User: The target is an ATPase from a Clostridiales bacterium, possibly just one domain of it.

Target sequence: MKVRKRNGSIQAFSIDKIRLTLECISDDLNQPLTGSDLSLLTEEIERKVIQTGKSIIDSAEIKKIVVEVLEKLGFKRIAKAYDEFDKSKY

Starting nanobody, numbered sequentially along the chain: EVQLVESGGGLVQPGGSLRLSCAASGYTRMILSRGWYRQAPGKGREFVAAIDWDGDTKYADSVKGRFTISRDNSKNTVYLQMNSLRAEDTAVYYCAARRFTKKRPGYWGQGTQVTVSS

Advisor: Every structure and effect on binding here comes from prediction rather than measurement, so each is presumably a reasonable guess.

User: What does D54H do in the binder's CDR2?

Advisor: It is predicted to weaken binding. D54 forms salt bridges with the target's K5, K17 and K87, whereas the histidine design has no reliable pose. This cluster of lysines probably favors a negative charge.

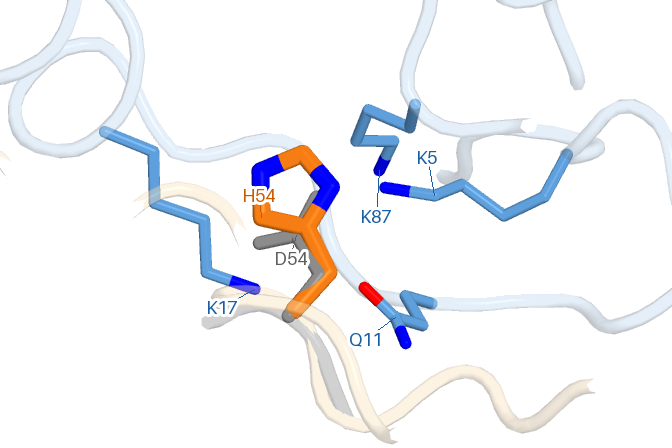
D54H near target K5, K17 and K87, with the old side chain gray, the new one orange and target residues blue. Throughout, dashed lines are the polar contacts of just the one model drawn; only those that persist from model to model count as bonds in the text.

User: What about W53L next door?

Advisor: Predicted affinity is lower. W53 rests against the target's K17 and L20, and with leucine the binder's placement becomes uncertain. Both side chains are hydrophobic, and the contacts alone do not explain the loss.

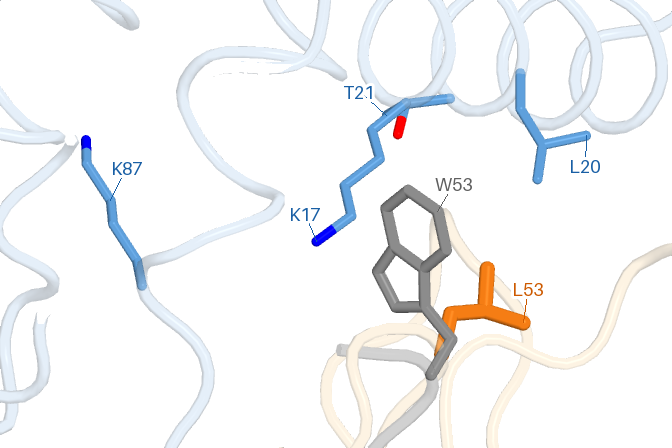
W53L beside target K17, L20 and T21.

User: And F100H in CDR3?

Advisor: This mutation is predicted to be damaging. F100 covers a nonpolar patch made of the target's C24, I25 and F85. Histidine keeps a ring but gives no dependable pose, probably because its polar nitrogens suit that patch poorly.

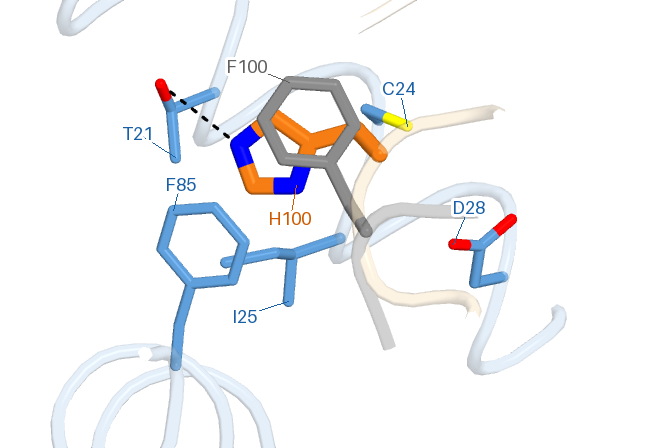
F100H with target C24, I25 and F85.

User: How does D54Y fare?

Advisor: It is predicted to weaken binding, and no clear binding mode emerges. Tyrosine can form hydrogen bonds, but it lacks the charge that pairs D54 with the target's lysines.

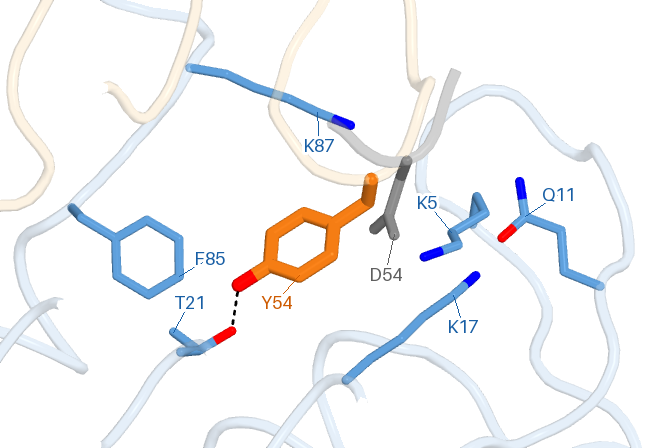
D54Y among target K5, K17 and K87.

User: What happens with W53E?

Advisor: Predicted affinity falls, and the pose is unresolved. Glutamate could in principle pair with the target's K17, but it is probably a poor substitute for tryptophan's nonpolar contact with target L20.

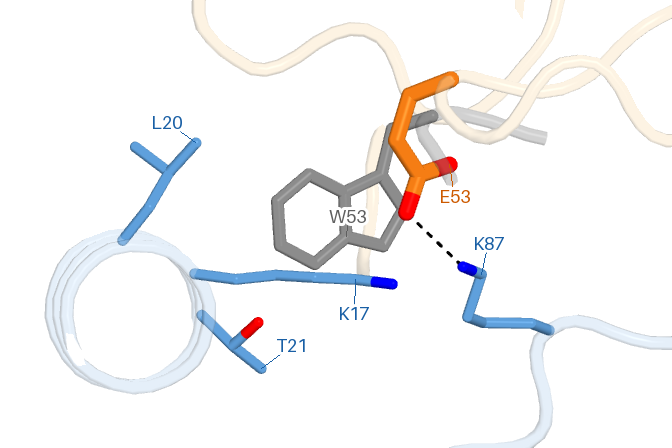
W53E near target K17 and L20.

User: What about D56N in CDR2?

Advisor: It is predicted to be damaging. D56 makes a salt bridge with the target's K87, and the asparagine design cannot be placed reliably. The two side chains are similar in shape, which points to the lost charge.

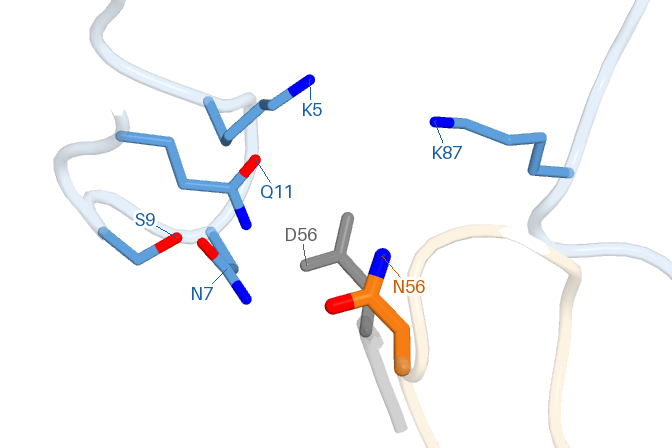
D56N near target K5, Q11 and K87.

User: And R29H+D54T+T101L, one mutation in each CDR?

Advisor: Together they are predicted to weaken binding, leaving no trustworthy pose. They remove the salt bridge from binder R29 to target E23, the bridges from D54 to the target's lysines, and the hydroxyl of T101, which hydrogen bonds to target D28. Their separate effects are unknown.

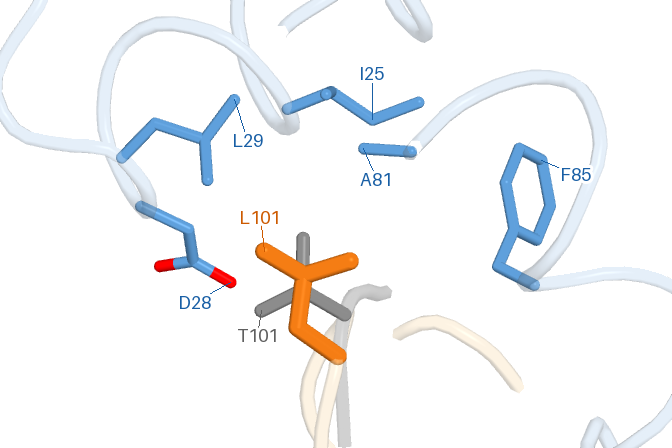
T101L beside target I25, D28 and L29.

User: What does F100I do?

Advisor: It is predicted to be advantageous, and this design becomes the running best. Isoleucine keeps phenylalanine's contacts with the target's I25 and F85, and trades C24 for D28. A branched, nonpolar side chain may fit this helix face better than a flat ring.

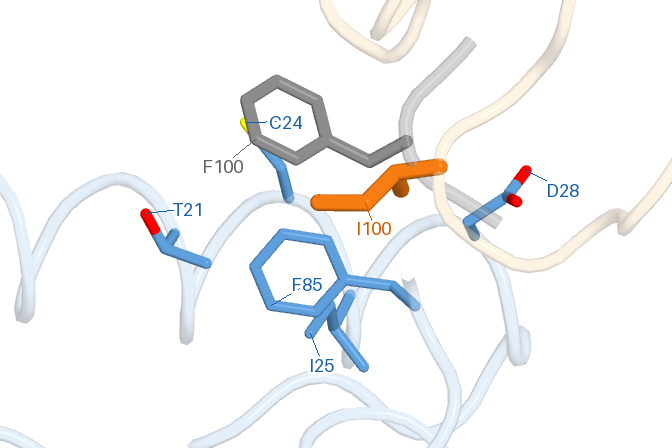
F100I with target C24, I25, D28 and F85.

User: What if S33W, in CDR1, is added to that?

Advisor: Predicted affinity is lower, so it is not kept. Like serine, tryptophan only grazes the target's K89. Binder D54 gains a backbone hydrogen bond with target Q11, but L32 loses target K87, and both Y37 and P105 lose target Y90. The added bulk seems to disturb nearby contacts.

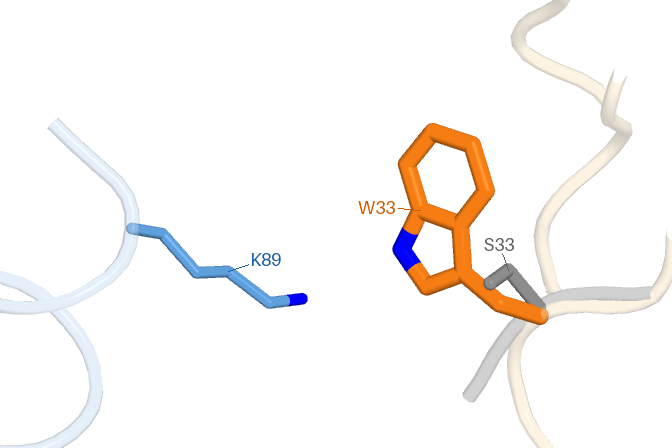
S33W near target K89.

User: And W53L, now on top of F100I?

Advisor: Here it is predicted to strengthen binding, making W53L+F100I the running best. In this background tryptophan touches the target's T21 and C24, while leucine meets L20 and C24, a good nonpolar match. Binder D52 gains a salt bridge to target K87, D54 gains contact with K17, and R29 gains contact with D27. The bridges from R29 to target E23 and from D56 to target K5 are lost. The same mutation was unfavorable alongside F100, so I100 may seat the binder in a way that suits leucine.

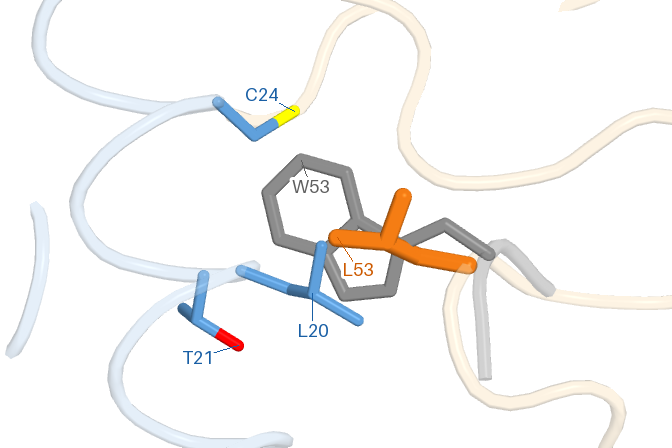
W53L against target L20, T21 and C24.

User: How about M30N+I100N+P105I?

Advisor: Predicted affinity is far lower, with no settled pose. In the running best, M30 touches target D28, P105 touches target Y90, and I100 contacts target C24, I25, D28 and F85. A polar residue at 100 is a plausible cause, as with histidine, but the other mutations may contribute.

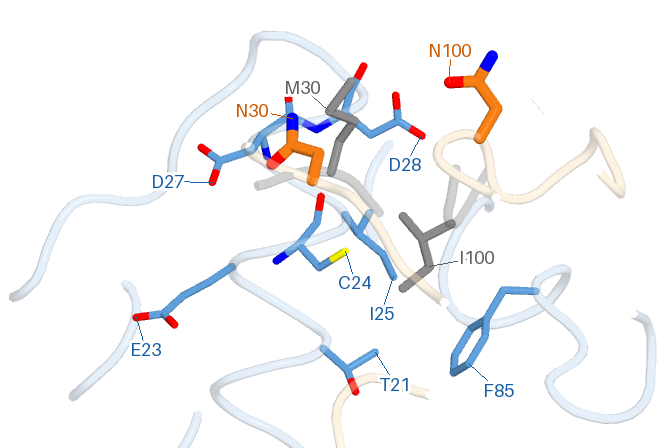
M30N and I100N near target C24, I25, D27, D28 and F85.

User: What does Y27R do in CDR1?

Advisor: It is predicted to be very damaging. The binder's Y27 only brushes the target's D27, and arginine finds no lasting partner despite that nearby acid. The pose shifts: binder R29 leaves target D27 for E23, and M30 leaves target D28 for E23 and C24. The tyrosine may help shape the loop.

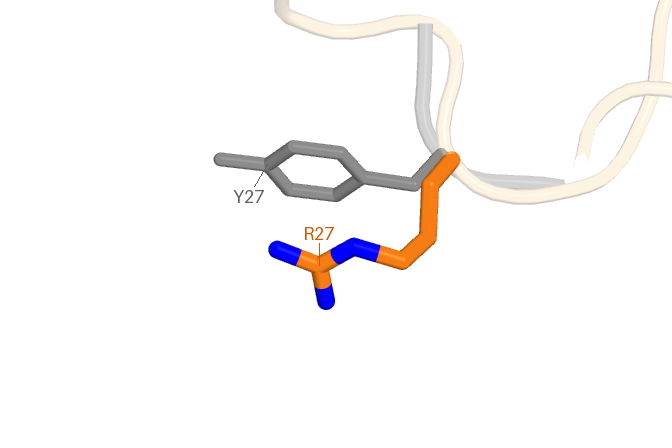
Y27R, with no target residue close enough to be drawn.

User: And L32T+D56I+K103S?

Advisor: This set is predicted to weaken binding sharply, and the pose becomes uncertain. Binder L32 lies against target K87, D56 forms a salt bridge with it, and K103 in CDR3 hardly reaches target K89. Losing the acid would agree with D56N, though this design does not isolate it.

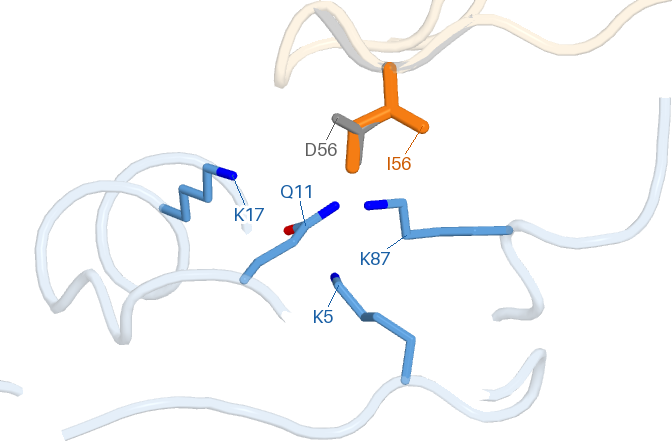
D56I near target K5, K17 and K87.

User: What about L53H?

Advisor: Predicted affinity drops steeply. L53 sits against the target's L20 and C24, while the histidine design has no reliable placement. A polar ring is probably a poor partner for that surface.

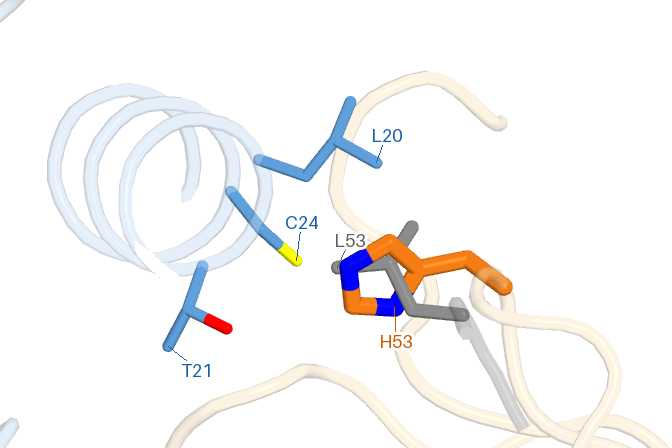
L53H by target L20, T21 and C24.

User: How does I31V+D54R+R98S do?

Advisor: It is predicted to be strongly damaging, with no clear binding mode. Binder I31 has only marginal contact with target C24, while R98 hydrogen bonds to the backbone of target D86 and K89. D54R puts a positive charge where aspartate meets target K17 and K87. Repulsion there is a likely contributor, although the mutations cannot be separated.

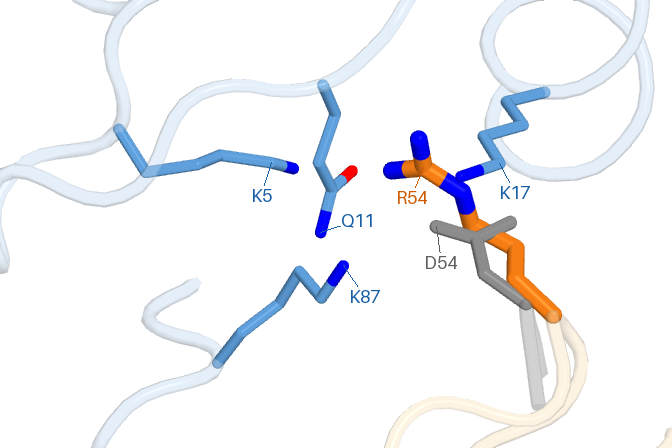
D54R among target K5, K17 and K87.

User: And K58E+R99G+T101V?

Advisor: Predicted affinity is much lower, and no dependable pose remains. Binder K58 lies against target Y90, while R99 and T101 hold target D28 through a salt bridge and hydrogen bonds. Glycine removes the charge and valine the hydroxyl, so a weaker hold on D28 may be part of the cause.

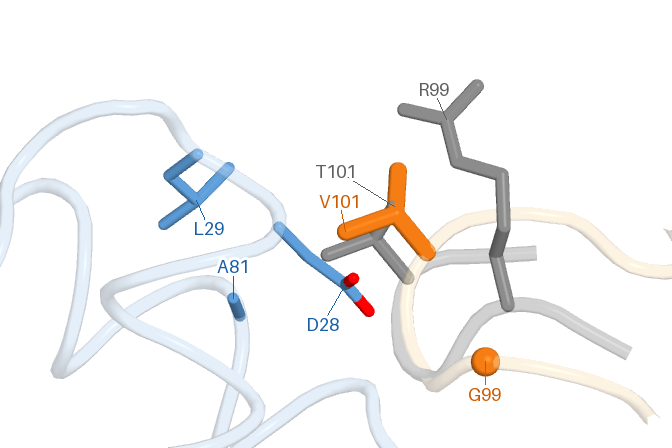
R99G and T101V near target D28 and L29.

User: What does D52N do in CDR2?

Advisor: It is predicted to weaken binding greatly. D52 forms a salt bridge with the target's K87, and with neutral asparagine the pose is unresolved. As at position 56, charge seems to matter more than shape.

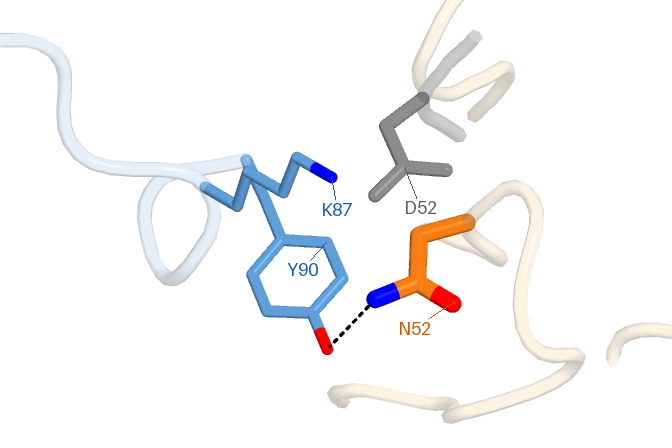
D52N with target K87 and Y90.

User: What about L53Y?

Advisor: The mutation is predicted to be highly damaging, and the binder cannot be placed with any certainty. Tyrosine replaces leucine's contact with target L20 and C24 with a rigid ring and a hydroxyl, which may fit less well. Tryptophan could occupy this position, so size alone is unlikely to explain it.

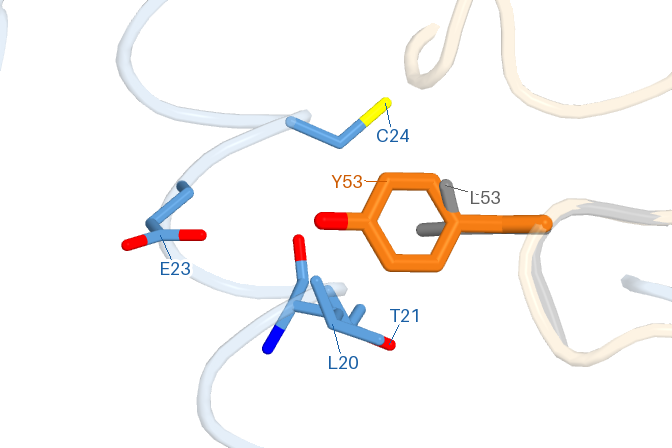
L53Y beside target L20, E23 and C24.

User: And L32Y+R98I+K103P?

Advisor: Predicted affinity is far higher, and this becomes the running best. Where L32 touched only target K87, Y32 hydrogen bonds to it and lies against target F85 and Y90. I98 gives up arginine's contacts with target D86 and K89 for nonpolar contact with Y90. P103 meets target K89 and Y90, where lysine only skimmed K89.

Elsewhere, binder Y37 and F47 lose target Y90, and K58 switches to hydrogen bonding with its backbone. D56 adds contact with target K87, and I100 adds a backbone hydrogen bond to target D28. The gain may come from surrounding Y90 with nonpolar groups and removing positive charges near K89, but no single mutation can be credited.

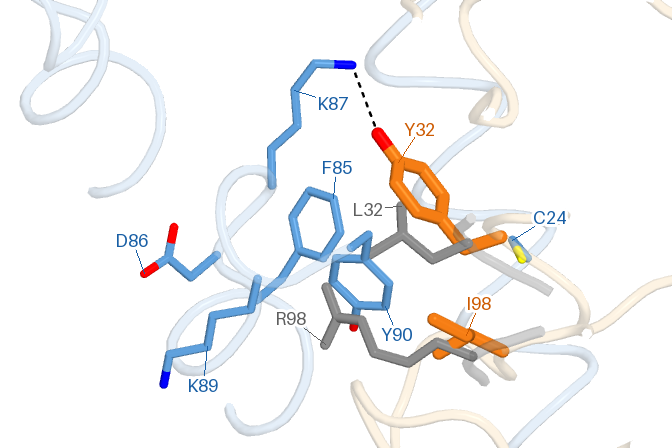
L32Y and R98I with target F85, K87, K89 and Y90.

User: Which design is best overall?

Advisor: The one carrying L32Y+W53L+R98I+F100I+K103P. Its predicted affinity is far higher than the starting design's, and its interface is modelled with confidence.

Its sequence is: EVQLVESGGGLVQPGGSLRLSCAASGYTRMIYSRGWYRQAPGKGREFVAAIDLDGDTKYADSVKGRFTISRDNSKNTVYLQMNSLRAEDTAVYYCAAIRITKPRPGYWGQGTQVTVSS

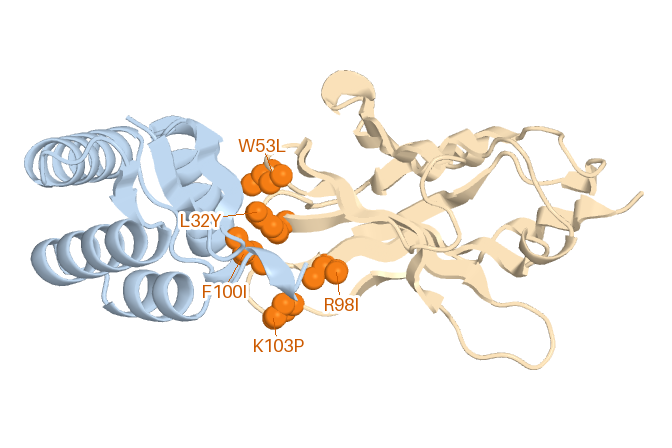
The whole final complex, with the target pale blue, the binder pale orange and the side chains that differ from the start as orange spheres.

User: What does this target want from a binder?

Advisor: The predictions favor aspartates at binder positions 52, 54 and 56, gathered around the target's K87, with K17 beside D54. Every design that replaces one has lower predicted affinity.

Along the target's L20, C24 and I25, they favor branched nonpolar side chains: isoleucine at 100 and, once that is present, leucine at 53. The target's D27 and D28 are met by binder R29, R99 and T101, although those positions are only varied in combinations. Around the target's F85, K89 and Y90, the predictions favor Y32, I98 and P103 as a set.

They disfavor neutral or positive residues in the acidic CDR2 cluster, polar side chains at 53 or 100, tryptophan at 33, and arginine in place of the binder's Y27.